Mutating a minibinder against ribosomal RNA small subunit methyltransferase E

The target is ribosomal RNA small subunit methyltransferase E from Bacteroidota.

Target sequence: MELFYSTAIEDNTTSLDEVESVHCLRVLRHKIGDPITVTDGKGNRYSGIISAASKICKVEITAHYFEKPSNNQLHIAIAPPKSIDRFEWFLEKATELGIETITPLQCRYSERKHINVERCSKILLSAMKQSNRVYLPLLHEMMSFEKFITTASPAKKLIAHCEESVKLTLEKSISAAQIIVLIGPEGDFSEHEIKLATEAGYENISLGEKRLRTETAALHVCSAFALKNRSGQS

Starting binder sequence: DEDRELLEKLIEIARLAERYFERKDRDYFANLFRQVRRFAEDGRNGEITSEELHEVEFLVMEYLDGGGYEDEKIERALDALDPDR

Modelled complex:
């Protein structure tokens, strides 16, 4: 039942790359004549039959369905936690919940200055395939906080932090079609960063009374967004 | 003989990775390494060719090389699989 990935579609055929072919043909022991489903991560779902099973798995496409992209778009901009394992956990769960866009942020109190985008992309791809989704989340290169908030966007802009007297709730804040939410490092955003974001049009939100870990806070937003905007589409 | 040695190394690293990722709630990677472990265990019965074994070694390297885990046993098993990395 696992979905396979390929962007190499020509006429009515597609070929899996070497790693994907090994997984399909060797590890899962699929053979010529077996039905298989392939996505390009861009909304296309191809049903097909394995037509060649040498080093490279070739698939003859028999049906095609395009899933229209959602009108509701969530962009999480997150300071990656120090533990890469926790960041990769977030990537998996956000993909499962249907996140569209992720931008790693470098903030004043960030522990990480770099991420391995190639590896993170493999995590997103694995999660997309195994959750049976056909849209690969877009992962941007790591960006400084200041550069991110000064970039123009029509999205509703939100910043989550722990300062007292924050009155906006998440559920009232996620009603717009396009939403950006900033999630800070474990040390939170600095007062200066919050001020800059507010001046750039970001609205302050609270995720609850209790402190959440960075990855938990980000996933909480993903779950709330999915509950509000995606559950009626299944 | 060399294939049997590689086979046992693949079983070991797949078992270690499966357990690690299960413990970390990384279900998609845990499932991948469970599948690899089952493939490699089947090879004890002589069902796997040398070419297939090396192809699966390549797959394991693609998913583990470059990190994503904090486990000394996995690191040692990966070093044993590819001493030149």
């Amino acid at each position: 039942m696992e979905l396979f990935y390929s962007t190499a579609i020509e006429d009515n055929t597609t070929s899996l790359d070497e790693v994907e072919s090994v997984h399909c043909l060797r590890v899962l022991r699929h053979k010529i004549g077996d039905p298989i489903t392939v996505t390009d991560g861009k909304g296309n779902r191809y049903s097909g039959i394995i037509s060649a099973a040498s080093k490279i798995c070739k698939v003859e496409i028999t049906a095609h369905y395009f899933e229209k992209p959602s009108n509701n778009q969530l962009h999480i901009a997150i300071a990656p936690p120090k533990s890469i394992d926790r960041f990769e956990w977030f990537l998996e769960k956000a993909t499962e919940l249907g996140i569209e866009t992720i931008t790693p942020l470098q903030c004043r109190y960030s522990e990480r200055k770099h991420i391995n985008v190639e590896r993170c992309s493999k995590i997103l791809l694995s999660a997309m395939k195994q959750s049976n989704r056909v849209y690969l989340p877009l992962l941007h290169e790591m960006m400084s906080f200041e550069k991110f908030i000064t970039t123009a966007s029509p999205a509703k802009k939100l910043i989550a932090h722990c300062e007292e007297s924050v009155k906006l709730t998440l559920e009232k804040s996620i009603s717009a079609a396009q939403i950006i939410v900033l999630i800070g490092p474990e040390g939170d955003f600095s007062e200066h960063e919050i001020k800059l974001a507010t001046e750039a049009g970001y609205e302050n939100i609270s995720l609850g009374e209790k402190r959440l870990r960075t990855e938990t806070a980000a996933l909480h937003v993903c779950s709330a967004f999915a509950l509000k905007n995606r559950s009626g589409q299944s | 003989d060399e294939d049997r040695e590689l086979l046992e190394k693949l079983i070991e690293i797949a078992r270690l990775a499966e357990r690690y990722f299960e413990r970390k709630d990384r279900d998609y990677f845990a499932n991948l390494f469970r599948q690899v472990r089952r493939f490699a265990e089947d090879g004890r019965n002589g069902e796997i060719t040398s070419e297939e074994l090396h192809e699966v070694e390549f797959l394991v390297m693609e998913y583990l090389d470059g990190g994503g885990y904090e486990d000394e046993k996995i690191e040692r098993a990966l070093d044993a699989l590819d001493p030149d990395r």

All structures and binding outcomes here are computed predictions, with no experimental measurements behind them.

Trial 1. What is the impact of K24R+R26N+F29M+N31D on the binding strength of the starting binder, which is the first reference?

Result: Predicted binding strength decreases. The binder's loop residue R26 forms salt bridges with target D85, E88 and E92 and packs on target W89, whereas N26 offers only a hydrogen bond to E92. Binder R24 takes over the salt bridges, but M29 loses the packing on target I123 and D31 the hydrogen bond to target Q130. Supplying the charge from elsewhere apparently cannot offset these losses.

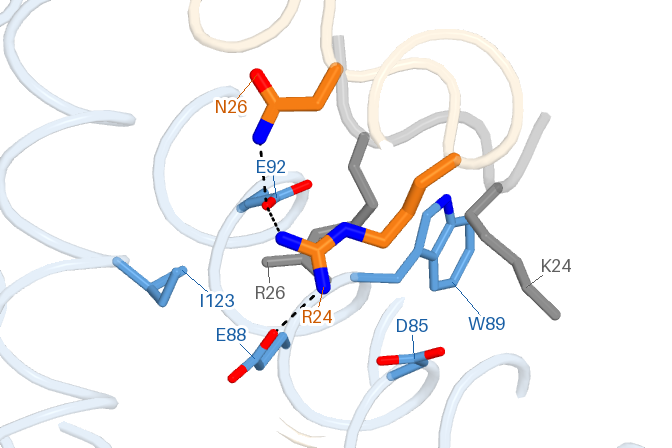
R26N and K24R near target D85, E88, W89 and E92, with old side chains gray, new ones orange and target residues blue. The close-ups each come from a single predicted structure, whose polar contacts are dashed; the discussion ignores those that don't recur across predictions.

Trial 2. How does K24Q+R26N+Q35E+G68K alter the way the binder recognises the target?

Result: Predicted recognition worsens sharply. Binder N26 again gives up the salt bridges, and this time neutral Q24 cannot replace them. Binder E35 lacks the glutamine's hydrogen bond to target H23, and K68 finds no stable partner. Removing positive charge beside the target's acidic patch may contribute, though no mutation is tested alone here.

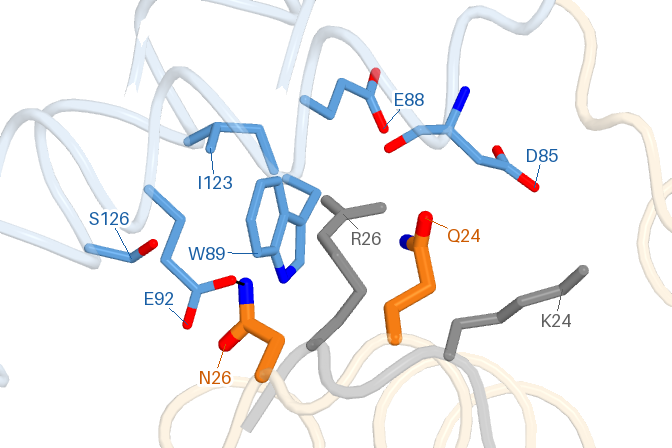
R26N and K24Q beside target D85, E88, W89, E92 and I123.

Trial 3. Can the R26K+I48Q+V56I+F58S variant out-bind the reference?

Result: No, it is predicted to fall far short. Binder K26 keeps the charge but bridges only to target E92, without arginine's packing on W89, so charge alone seems a poor substitute. In binder helix 3, I56 shifts from target V27 to V22 and S58 leaves target E18 and V19. Binder Q48 makes no lasting contact.

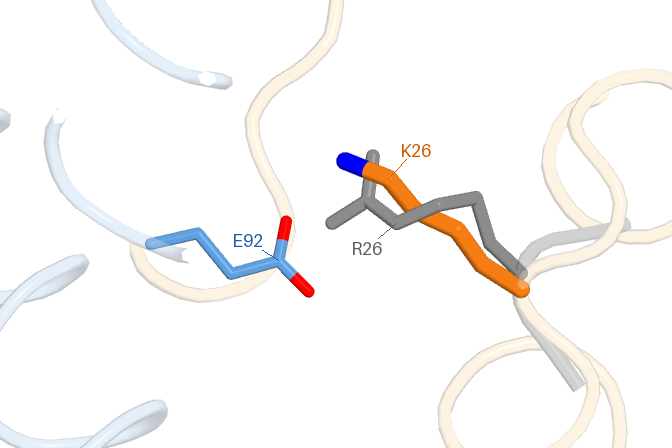
R26K and target E92, with the old binder laid onto the new pose.

Trial 4. Does Q35E confer improved recognition of the target?

Result: No; predicted recognition is essentially unaffected, and the starting design remains the reference. In binder helix 2, glutamate hydrogen-bonds to target H23 and packs on target L28 just as the similarly shaped glutamine does. This mutation alone is therefore unlikely to explain trial 2.

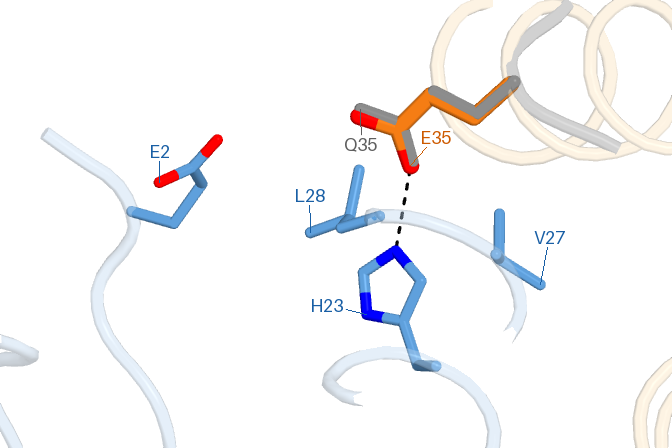
Q35E among target E2, H23, V27 and L28.

Trial 5. Would the R26T+Y28S+L59S+G67N variant bind better or worse than the reference?

Result: Much worse, by prediction, and the binder cannot be placed reliably. In the reference, binder Y28 lies against target E92, A127 and Q130 and hydrogen-bonds to E96, while binder L59 covers target V19, V22 and H23. Small polar residues here and at binder position 26 probably strip too much contact surface. N67 also replaces a loop glycine whose backbone bonds to target R119.

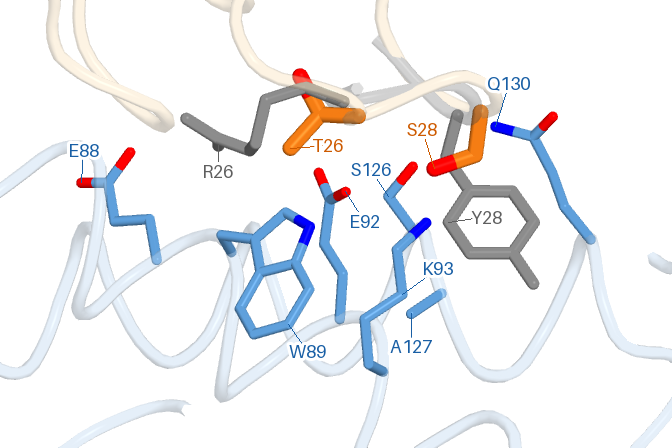
Y28S and R26T near target W89, E92, A127 and Q130, with the variant laid onto the earlier design's pose.

Trial 6. So if I introduce A40L, does binding go down?

Result: No, predicted binding goes up, and this variant becomes the reference. Neither alanine nor leucine at this site in binder helix 2 steadily touches the target. Elsewhere, binder Y28 gains packing on target E96 and binder F29 on target R119 and S126, while binder L32, V56 and Y63 lose some packing. Leucine may adjust how the binder's helices sit together, but the contacts do not settle the cause.

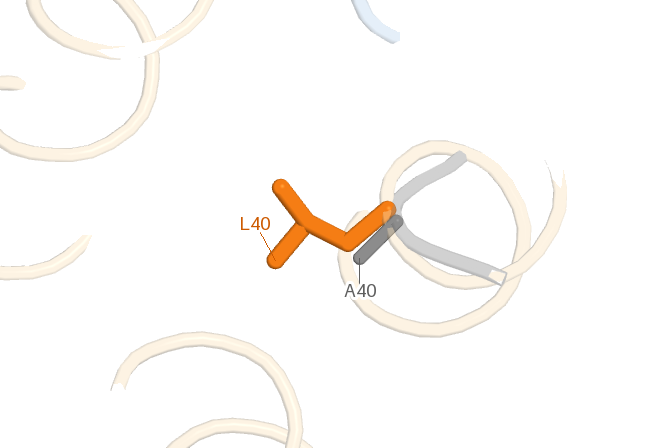
A40L, with no target residue close enough to be drawn.

Trial 7. What does N31Q+Q35T+F58H+Y63Q do to binding strength?

Result: Predicted binding strength decreases greatly. Binder Q31 misses the hydrogen bond that asparagine makes to target Q130. The shorter T35 rests on target V27, giving up hydrogen bonds to target E2 and H23. Binder Q63 also loses tyrosine's hold on H23, and H58 only grazes target V19. The polar contacts seem sensitive to side-chain length and shape.

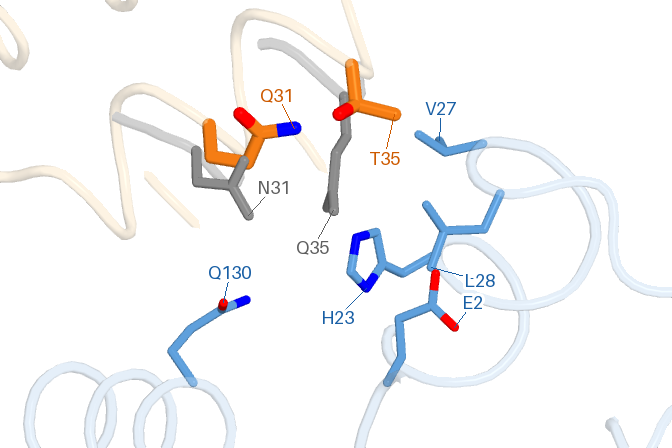
Q35T and N31Q with target E2, H23, V27, L28 and Q130.

Trial 8. How does Y28L+L32A+Q35N+F39Q change recognition of the target?

Result: Predicted recognition becomes far worse, with no dependable placement of the binder. All these sites lie in binder helix 2. Leucine cannot supply Y28's hydrogen bond to target E96, and glutamine replaces the F39 ring that rests on target R26 and V27. Binder positions 32 and 35, near target H23, both shrink. The helix probably loses too much of its binding face, though the blame cannot be divided.

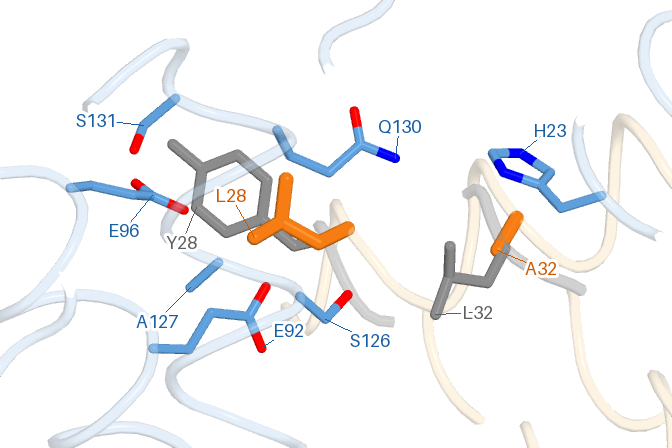
Y28L and L32A near target H23, E92, E96, A127 and Q130.

Trial 9. Can the G68F variant out-bind the reference?

Result: No, it falls short in the prediction. The binder's loop glycine only brushes the target, while phenylalanine packs on target I84. However, binder D65 loses its salt bridge to target K122, and binder Y28 and F29 lose packing on target E96 and R119, respectively. A bulky ring may fit awkwardly in these largely charged surroundings.

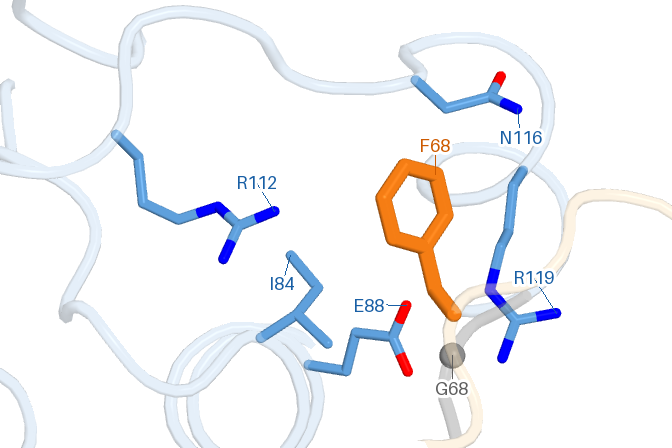
G68F near target I84, E88, R112 and R119.

Trial 10. Does F29Y improve recognition of the target?

Result: No; predicted recognition stays about the same. Binder Y29 keeps the ring's packing on target I123 and S126, though not on R119. Binder D65 and Y69 gain hydrogen bonds to target R119, while G67 loses its own and D65 leaves target K122. These exchanges appear to cancel.

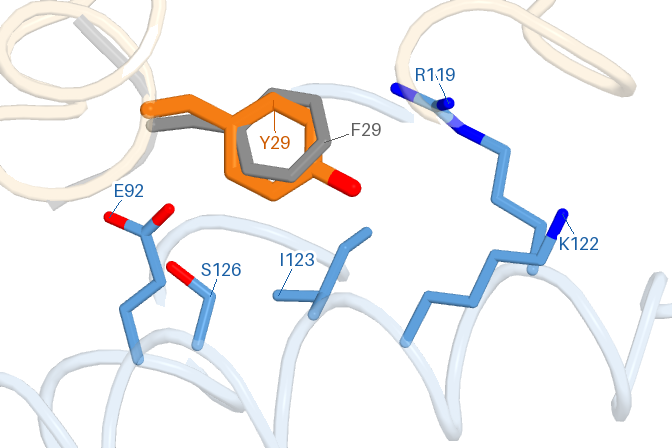
F29Y beside target E92, R119, I123 and S126.

Trial 11. Would the L32F variant bind better or worse than the reference?

Result: Neither; it is expected to bind about as well. Binder L32 hardly reaches target H23, and the larger phenylalanine packs against it. As in trial 9, though, contacts with target E96, R119 and K122 are lost elsewhere, now alongside new hydrogen bonds to R119. The ring fits without an evident net benefit.

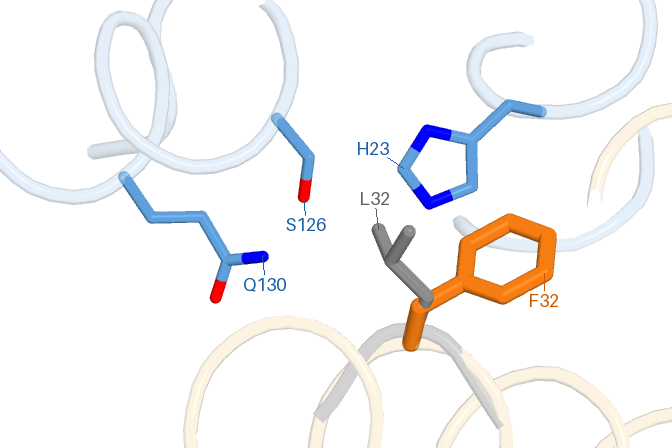
L32F with target H23, S126 and Q130.

Trial 12. If I introduce K24R+V36F+E52I+L59E, does binding drop?

Result: No, predicted binding holds steady, and the A40L design stays the reference. Binder E59 loses leucine's contact with target V22 but still packs on V19 and H23, adding a hydrogen bond to H23. Binder F36 reaches target H23 as well as V27, I52 still rests on target R26, and R24 adds a backbone hydrogen bond with target R86. In this company, position 59 tolerates a polar residue long enough to pack.

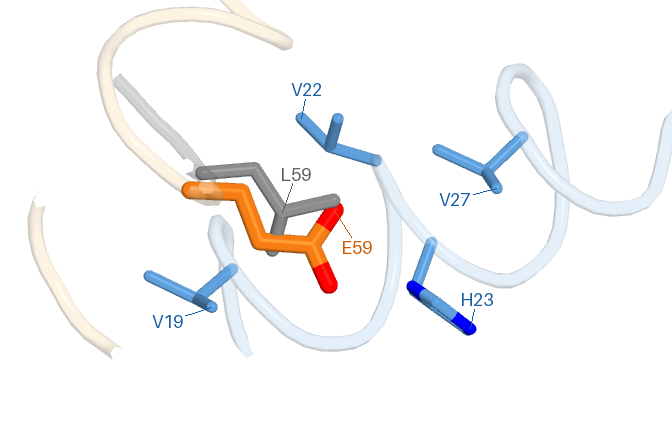
L59E against target V19, V22, H23 and V27.

Trial 13. What is the impact of N31G+R38N+E55G+L64H on binding strength?

Result: Predicted binding strength falls steeply. Binder G31 loses the hydrogen bond to target Q130, and G55 loses the salt bridge to target R26 and most of the packing on V22. Binder positions 38 and 64 make little contact before or after. The glycines are plausible culprits, since they remove interacting side chains and tend to destabilise helices.

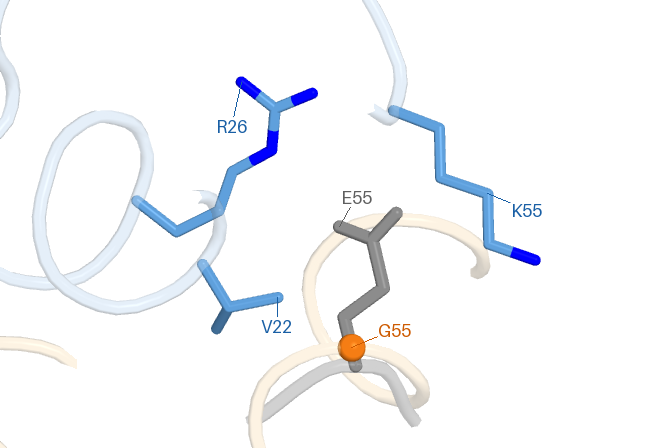
E55G near target V22, R26 and K55.

Trial 14. How does R26M+F29Y+L32F+G68E alter recognition of the target?

Result: Predicted recognition improves, and this variant, which retains A40L, becomes the reference. Binder M26 gives up arginine's salt bridges but packs on target E88, W89 and I123, and no longer puts a positive charge near target R119. Target E92 now forms backbone hydrogen bonds with binder D27, Y28 and Y29. Binder F32 packs on target H23, while E68 rests on target I84 and forms a salt bridge with R112.

F29Y and L32F each tie on their own, which suggests that the gain comes from R26M, G68E or the combination. Binder position 26 evidently can do without a charge, perhaps provided it still covers target W89.

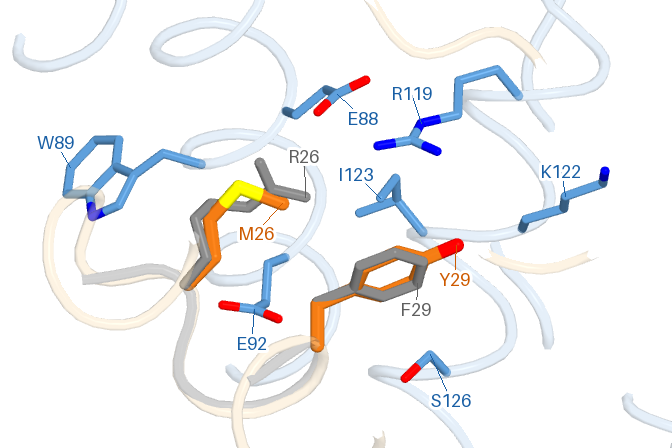
R26M and F29Y among target E88, W89, E92, R119, I123 and S126.

Trial 15. Can the F58L variant out-bind the reference?

Result: No, the prediction is a tie. Binder F58 packs on target E18 and V19, whereas leucine makes no consistent contact. That packing seems dispensable, so losing it may not be what hurts in trials 3 and 7.

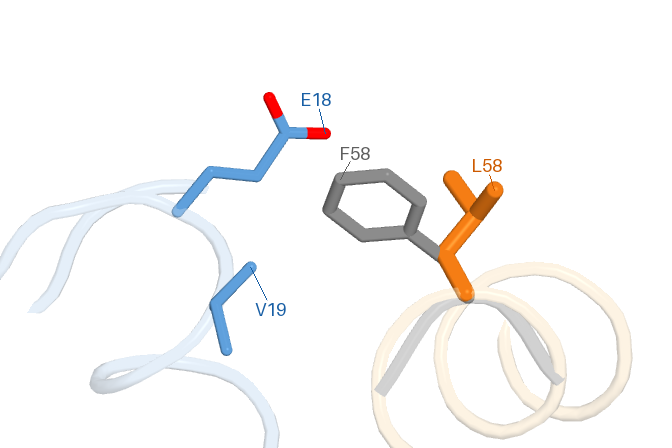
F58L beside target E18 and V19.

Trial 16. Does E52D confer improved recognition of the target?

Result: No; predicted recognition is about the same. In binder helix 3, aspartate keeps the packing on target R26 and adds a salt bridge to it, while binder E62 loses its bridge to target K122. Since isoleucine is also tolerated in trial 12, position 52 appears permissive.

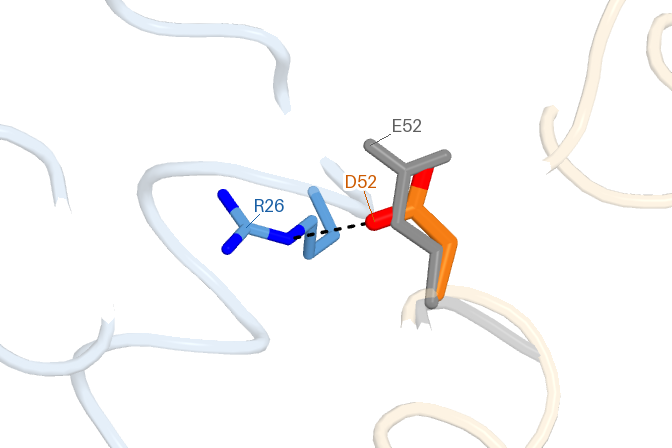
E52D next to target R26.

Trial 17. Would the Q35R+E55D+E62L+D65A variant bind better or worse than the reference?

Result: Worse, according to the prediction. Binder R35 gains a salt bridge to target E2 but loses the hydrogen bond to H23. Binder D55 bridges to target R26 and K55, yet sits near the like-charged target E18. Binder L62 packs on target V19 and K122 without glutamate's salt bridge, and A65 remains marginal. Binder L59 also slips off target V19. The new salt bridges apparently do not cover these costs.

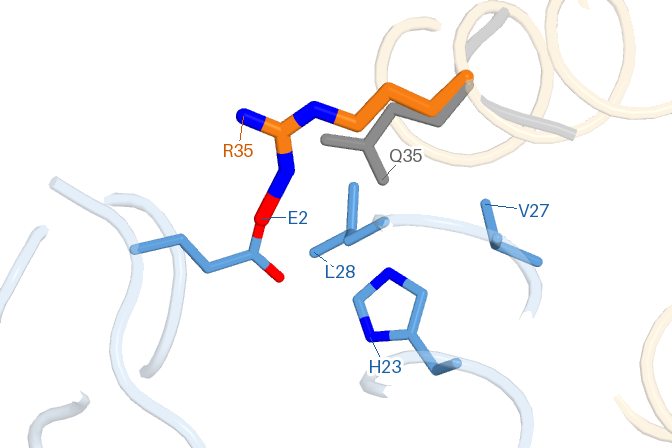
Q35R with target E2, H23, V27 and L28.

The best design overall comes from trial 14 and carries R26M+F29Y+L32F+A40L+G68E. It is predicted to bind far better than the starting design, with a confidently modelled interface.

Final binder sequence: DEDRELLEKLIEIARLAERYFERKDMDYYANFFRQVRRFLEDGRNGEITSEELHEVEFLVMEYLDGGEYEDEKIERALDALDPDR

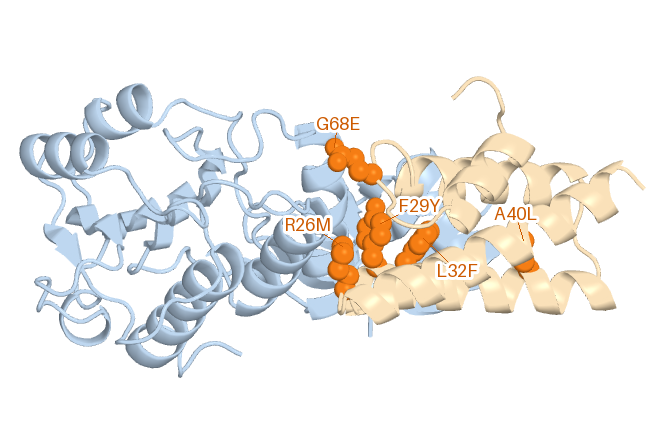
The whole final complex, with the target pale blue, the binder pale orange and side chains that differ from the start as orange spheres.

What does this target want from a binder? The predictions favor large side chains against the target helices bearing W89, E92, I123 and Q130: methionine at binder position 26, tyrosine at 28 and an aromatic ring at 29, with N31 hydrogen-bonding to target Q130. Along target V19 to L28, they favor packing from binder F32, V36, F39 and L59, and a hydrogen bond to target H23 from glutamine or glutamate at 35. Binder glutamates at 55, 62 and 68 suit target R26, K122 and R112, respectively. Leucine at binder position 40 helps without steady target contact, while positions 52 and 58 allow some variety.

The predictions disfavor phenylalanine at binder position 68, and combinations that put short polar residues at 26, remove Y28 or place glycine in the contacting helices. Most of these warnings rest on grouped mutations, so the role of each residue remains an inference.